Mutations in a minibinder against a bacterial ASCH domain-containing protein

The starting design was a helical minibinder of 93 residues, modelled against a bacterial ASCH domain-containing protein. All structures and binding changes described here are computational predictions rather than experimental observations.

Target sequence: MILFKPQHVEKILRGEKTQTRRLGKKRWNVGAVHQAKTKLFGEPFARLRITGVRQEPLDEISEEDARREGYANSHEYLGAFRKINLAGAADAHRYWTQLVWVVDFELVKEAT

Starting design: HRFSAEELREYIKFIIYDSDDYIIILELKGERRAARRYRRRLERIRRKFKRAKPSDTRRLFRILRELAEFLYEVAKEAGQPTDDIEELLRILR

A model of the two together, with the target as the first chain:
């Protein structure tokens, strides 16, 4: 499963958000299908197929990839990343070069 | 609420990954000594999970409770929201 902030749900469902960046270890593999949720014990809002997995420094996000993250540009994405993950951190200098897993995905369409 | 062994294993794996993320946040904030202590604790719990039989729901549930308590501690030290973790702990009591 993959958890998202509630603010990303509609962007994912509309196909505007097709990428997410994650700290830590590699946990998703190309071709796998995952439930997308906003809470661990919640109902999924979608199913996502993983289409790409790579590692890169956080500050190497392209403008195209920022749009795939659902942001207007890289500056807005990096600001949101810092606010979400590093709120209250005094040492912001190191997070720019922090390696992240870039996970590309597509919405799996379900029959109703 | 009663969990299957498969659900318990899925939740355990997820919380292990979330705990790693909070430990990285501690490192980025310069809390290196605390981050090393949390990594050692997390590794001990990971070994308990690795040794547990896949169908042992009682042991898997105990591991999940230990991980949820651990997740609360590391998230709080990392200055991250704990509301969803507090809800998780209530469900597991």
């Amino acid at each position: 499963m993959i958890l998202f902030k509630p603010q990303h749900v509609e962007k994912i469902l509309r196909g505007e958000k097709t990428q997410t960046r994650r700290l830590g270890k590699k946990r998703w593999n190309v071709g796998a299908v995952h439930q997308a949720k906003t809470k661990l014990f919640g109902e999924p809002f979608a199913r996502l197929r993983i289409t790409g997995v790579r590692q890169e420094p956080l500050d190497e996000i392209s403008e195209e990839d920022a749009r795939r993250e659902g942001y207007a540009n890289s500056h807005e994405y990096l600001g949101a990343f810092r606010k979400i993950n590093l709120a209250g951190a005094a040492d912001a200098h190191r997070y720019w070069t922090q390696l992240v897993w870039v996970v590309d995905f597509e919405l799996v369409k379900e029959a109703t | 609420h009663r969990f299957s062994a498969e659900e318990l294993r899925e939740y355990i794996k997820f919380i292990i990954y979330d705990s790693d993320d909070y430990i990285i946040i501690l490192e980025l904030k310069g809390e290196r000594r605390a981050a090393r202590r949390y990594r050692r604790r997390l590794e001990r719990i990971r070994r308990k999970f690795k040794r547990a039989k896949p169908s042992d729901t009682r042991r898997l549930f105990r591991i999940l409770r230990e991980l949820a308590e651990f997740l609360y501690e590391v998230a709080k030290e990392a200055g991250q929201p704990t509301d969803d973790i507090e809800e998780l702990l209530r469900i597991l009591r």

The binder's first helix supplied most of the interface. Near its beginning, E10, Y11, F14 and I15 covered a hydrophobic patch formed by the target's M1, L3, L40 and F41. Further along, Y17 lay against target R27, while D21 and I25 met target L23. At the far end, L28 and K29 reached the region around target L86 and Y95. The binder's fourth helix set L88, I91 and L92 against target F41, which binder F3 also touched, and its E87 formed a salt bridge with target K39.

1. With I15->L in place, predicted binding was about the same as for the starting design. In the binder's first helix, isoleucine had packed against target L40, whereas leucine only grazed it, and binder L28 also lost touch with target Y95. This swap of similar hydrophobic side chains seemed to loosen the fit at little cost, and I15 stayed.

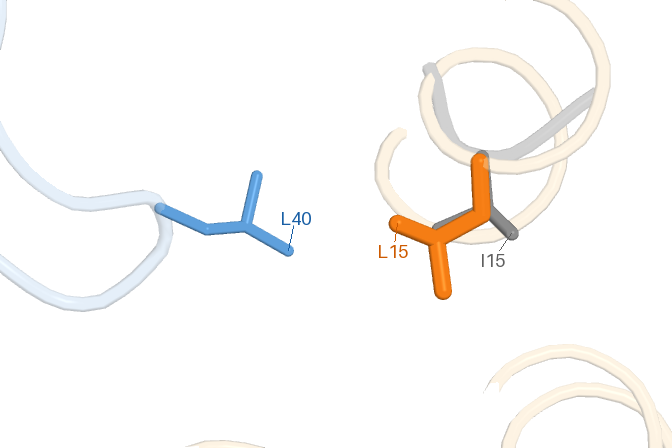
I15->L beside target L40, with the old side chain in gray, the new one in orange and the target in blue. Throughout, dashed lines are the polar contacts of just the one model drawn; a bond that most other predictions lack is treated as absent in the text.

2. Our model estimated that L92->M left binding essentially unchanged. Leucine in the fourth helix had rested on target F41, but methionine found no lasting partner. Binder E10, I15 and Q80 also lost contacts, while binder D84 moved against target K39 and L40 and hydrogen-bonded to the L40 backbone. The gains may have offset the losses, and the starting design remained the best so far.

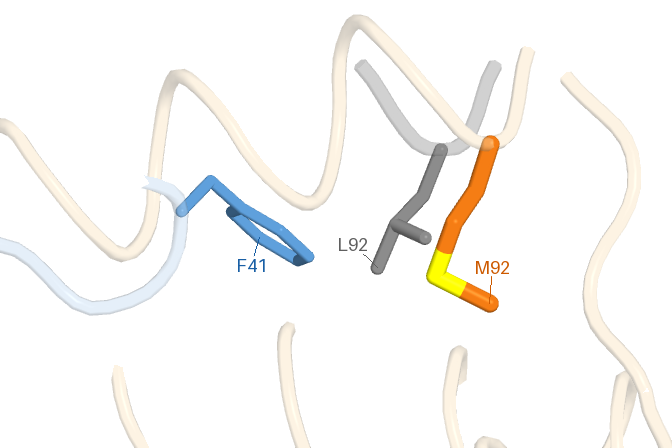
L92->M, shown with target F41.

3. What Y17->T did to predicted binding was weaken it. Both side chains, projecting from the first helix, packed against target R27, so the partner had not changed. A tyrosine ring can cover much of an arginine side chain, and the small, uncharged threonine probably offered less surface with nothing to compensate. Y17 was retained.

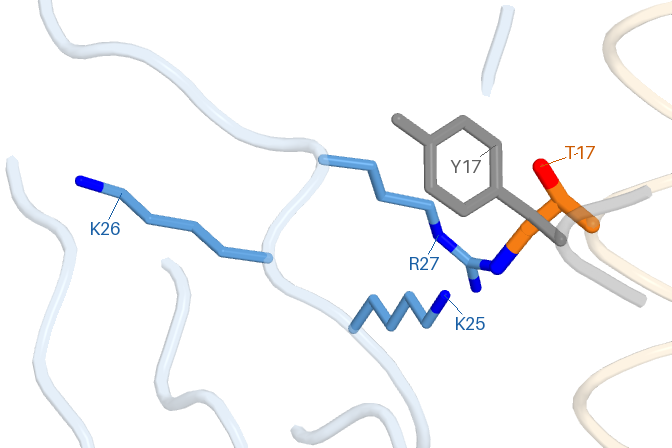
Y17->T, shown with target K25, K26 and R27.

4. Applied to the starting design, L28->M favored binding in the model. Leucine, near the end of the first helix, had touched target L86, Y95 and Q98. Methionine kept these neighbors and also reached target F81. Its longer, unbranched side chain probably extended further into this largely hydrophobic pocket, where sulfur can pack well against aromatic rings. This mutant became the best design so far.

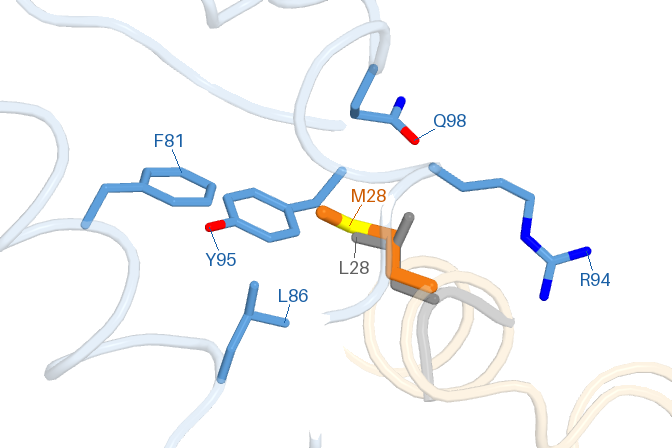
L28->M among target F81, L86, R94, Y95 and Q98.

5. With Y11->I + M28->F in place, binding was predicted to be far weaker than for the best design so far. Isoleucine at binder position 11 still touched target M1 and F41 but no longer reached L40. Phenylalanine at position 28 gave up target F81 and L86, lying instead against R94, Y95 and Q98. Next door, binder K29 lost its packing on target L86 and its hydrogen bond to the backbone of target A87. The rigid ring may have fitted the pocket poorly, but both ends of the helix were disturbed, so neither mutation could be blamed alone. Neither was kept.

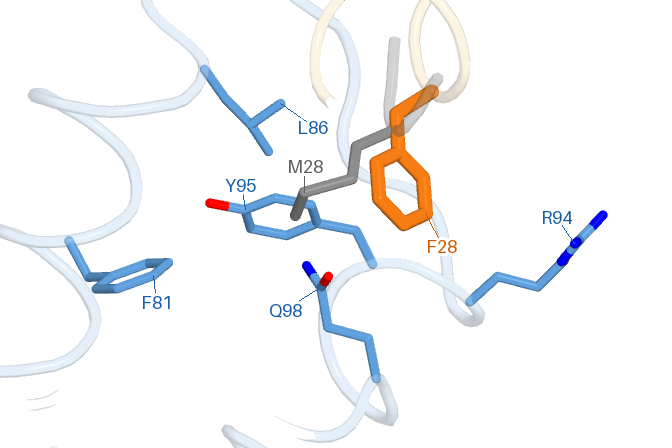
M28->F among target F81, L86, R94, Y95 and Q98.

6. The model estimated that D18->E boosted binding. Aspartate in the first helix had made no consistent contact with the target, whereas glutamate formed a salt bridge with target R27. The extra methylene presumably brought the same negative charge within reach of the arginine, and glutamate also generally suits a helix better. E18 joined M28 in the best design so far.

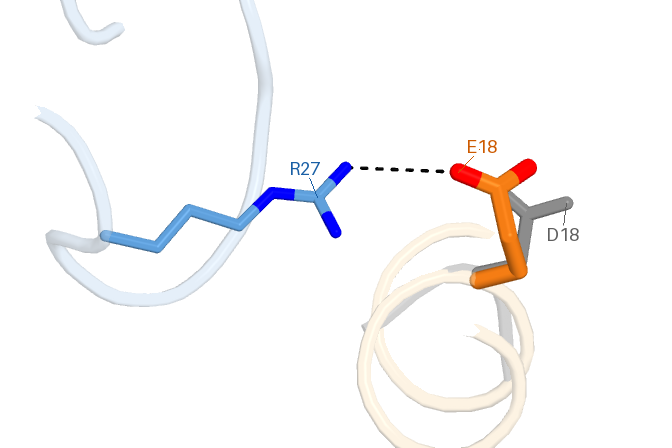
D18->E, shown with target R27.

7. What F14->T + Q80->L did was strengthen predicted binding. Threonine in the first helix kept phenylalanine's contacts with target L3 and L40 but not M1, while binder E10 gained a hydrogen bond to the M1 backbone. In the loop before the fourth helix, glutamine had by this stage been hydrogen-bonded to the backbone of target I84, and leucine packed against target N85 instead. Binder E18 lost its salt bridge, and M28 lost a contact it had been making with target L23. A smaller residue at 14 may have let the helix settle differently, or leucine may have fitted the loop contact better, but the two were not tested separately. Both were carried forward.

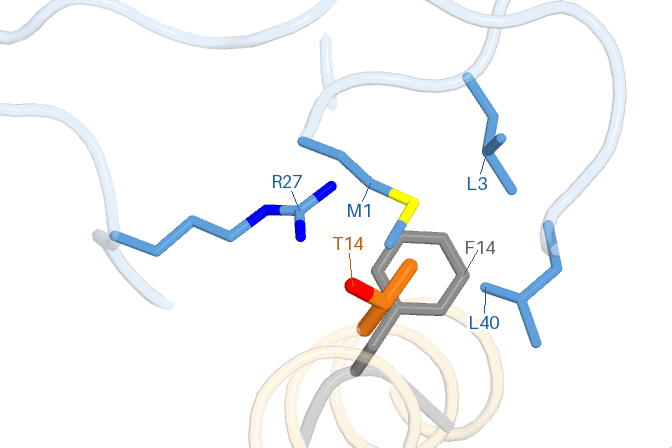
F14->T, shown with target M1, L3, R27 and L40.

8. Applied to the best design so far, E10->N was predicted to disfavor binding. Glutamate, early in the first helix, had both packed against target M1 and hydrogen-bonded to its backbone. Asparagine hardly reached that residue. Being shorter and neutral, it was probably a poorer partner for the start of the target chain, where a free amino group can carry positive charge. E10 stayed.

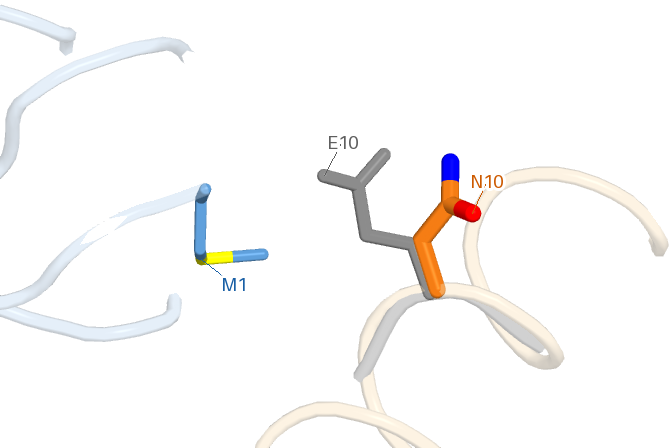
E10->N beside target M1.

9. With F3->V in place, computed binding was about level with the best design so far. Valine, in the binder's opening loop, packed on target F41 as phenylalanine had, and L64 from the binder's third helix now touched it too. An aromatic ring seemed unnecessary here, perhaps because other side chains shared the job of covering F41. The mutation was not adopted.

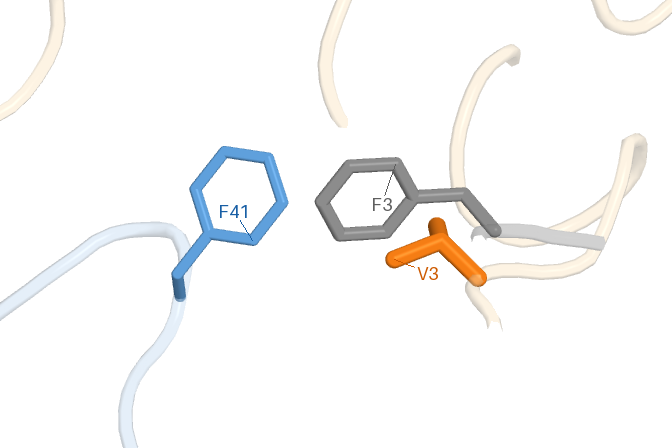
F3->V beside target F41.

10. Our model estimated that Y17->D made little difference to binding. Aspartate still packed against target R27 and added a salt bridge to it, and binder D21 paired with the same arginine. Charge attraction plausibly made up for the missing ring, which the neutral threonine tried earlier could not have done. With no clear gain, tyrosine remained.

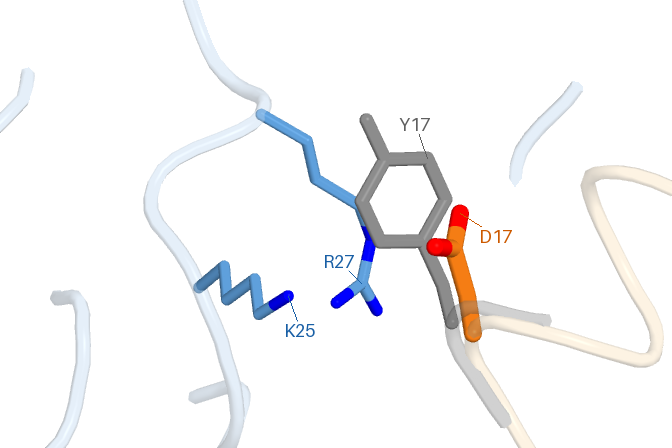
Y17->D, shown with target K25 and R27.

11. The predicted effect of D21->I was to weaken binding. Midway along the first helix, isoleucine packed on target L23 just as aspartate had. New hydrogen bonds even appeared, from binder T14 to target R27 and from binder Y17 to the L23 backbone, so the contacts did not explain the decline. Removing a negative charge near the target's basic K25 and R27 was one possible cause. D21 was retained.

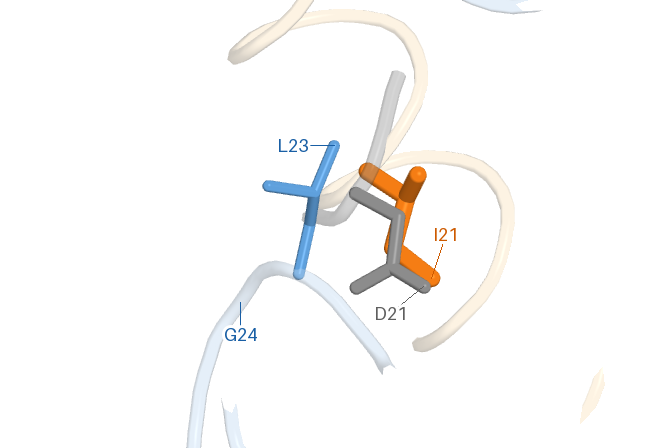
D21->I, shown with target L23 and G24.

12. Applied to the best design so far, I91->K was binding-neutral in the prediction. Both residues packed against target F41 from the fourth helix. Lysine's hydrocarbon stem can lie along a ring while its charged tip stays in water, which may explain why it could stand in for isoleucine. The mutation was not carried forward.

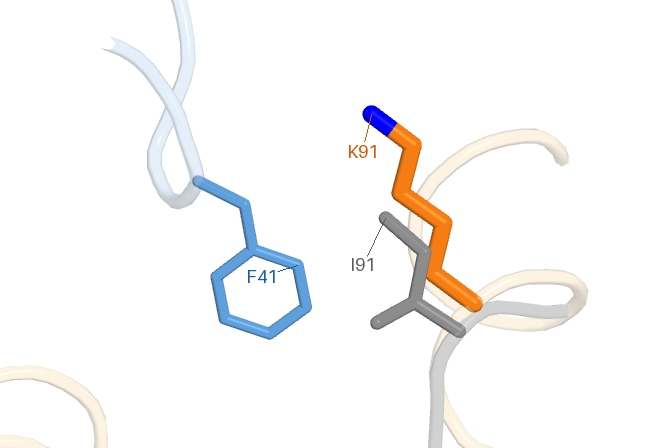
I91->K beside target F41.

13. With E10->R in place, binding was modelled as weaker than for the best design so far. Like asparagine before it, arginine lost the hydrogen bond to the backbone of target M1 and only brushed that residue. Since arginine is long, reach alone could not account for both results, and the likelier common cause was loss of the carboxylate. Glutamate again stayed.

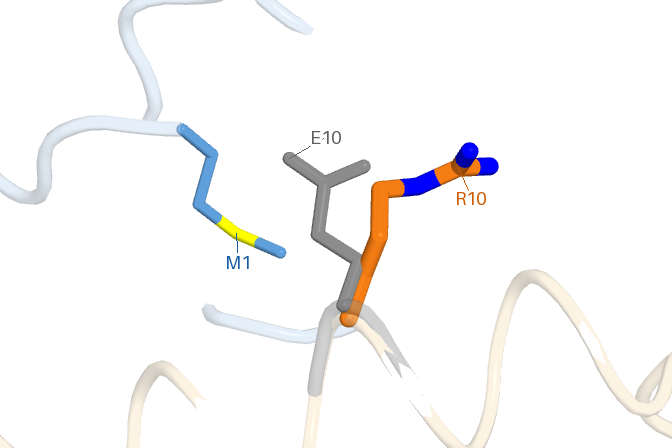
E10->R beside target M1.

14. The model estimated that L88->N improved binding. Asparagine in the fourth helix touched target L40 and F41, the same residues leucine had been touching. The differences lay elsewhere: binder L64 came against F41, and binder D84 formed a salt bridge with target K39. A polar residue was not an obvious match for this hydrophobic patch, so the benefit may have been indirect, with a slightly smaller side chain letting its neighbors approach. This mutant became the best design so far.

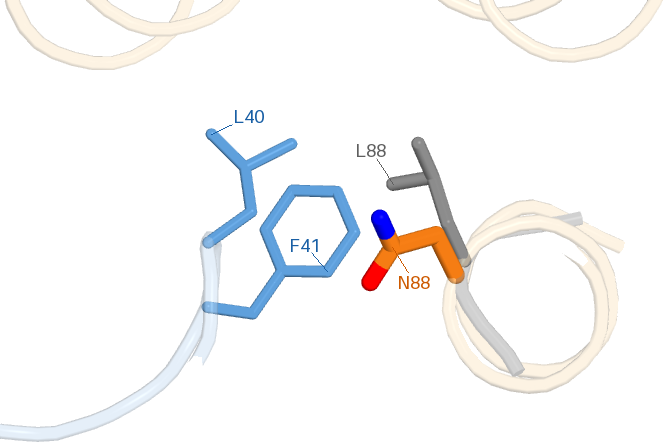
L88->N, shown with target L40 and F41.

15. What L64->F did to computed binding was weaken it. From the third helix, leucine had touched target F41, and phenylalanine reached L40 as well. The added contact gave no explanation for the loss, though the larger ring may have crowded an already well-covered patch or strained the binder's own packing. L64 was kept.

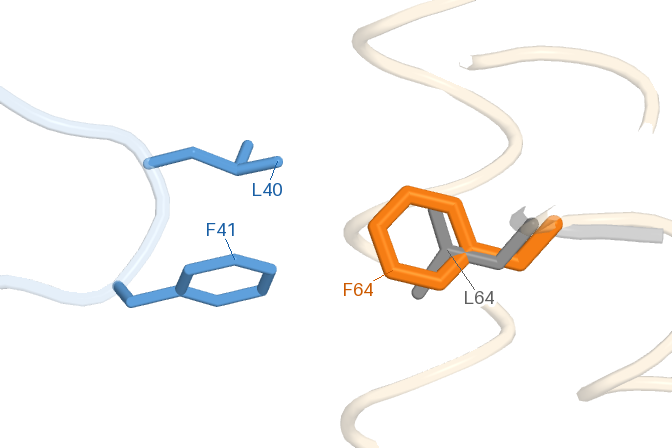
L64->F, shown with target L40 and F41.

16. Applied to the best design so far, S19->I + R32->H had no appreciable effect on predicted binding. Neither serine nor isoleucine at position 19 in the first helix engaged the target consistently. In the second helix, arginine had sat near the like-charged target R94, while histidine made no lasting contact. Relieving that apparent repulsion brought no net benefit in this pairing, and neither mutation was adopted.

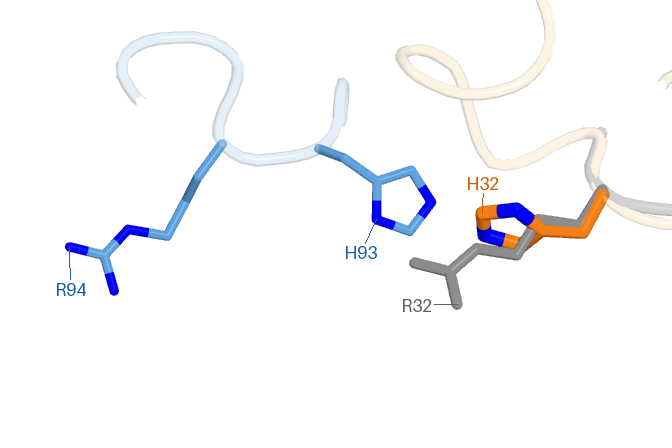
R32->H, shown with target H93 and R94.

The best design overall was mutant 14, carrying F14->T + D18->E + L28->M + Q80->L + L88->N. Its predicted binding was far stronger than that of the starting design, and its interface was modelled with confidence.

Final design: HRFSAEELREYIKTIIYESDDYIIILEMKGERRAARRYRRRLERIRRKFKRAKPSDTRRLFRILRELAEFLYEVAKEAGLPTDDIEENLRILR

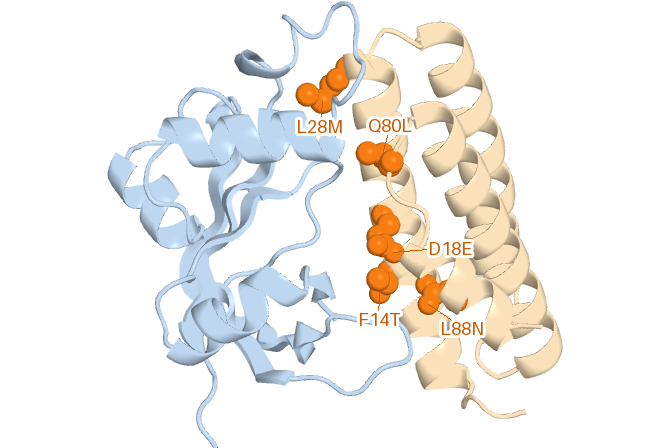
The final complex, with the target in pale blue, the binder in pale orange and side chains that differ from the start as orange spheres.

For this target, the predictions favored a long helix held at both ends. At one end, binder position 10 needed glutamate against target M1, with Y11, T14 and I15 covering the adjacent hydrophobic patch. At the other, flexible methionine at 28 suited the pocket of target F81, L86, Y95 and Q98, supported by binder K29 bonding to the target backbone and L80 resting on target N85. Between them, the surface around target R27 favored tyrosine or aspartate at binder position 17, aspartate at 21 and glutamate at 18, although the last one's salt bridge did not persist.

Around target F41, the model accepted varied side chains at binder positions 3, 91 and 92 and preferred asparagine to leucine at 88, with binder D84 and E87 pairing with nearby target K39. The predictions argued against asparagine or arginine at binder position 10, threonine at 17, isoleucine at 21, phenylalanine at 64, and especially isoleucine at 11 combined with phenylalanine at 28. Side chains of suitable reach and well-placed acidic groups generally fared better in the model than added hydrophobic bulk.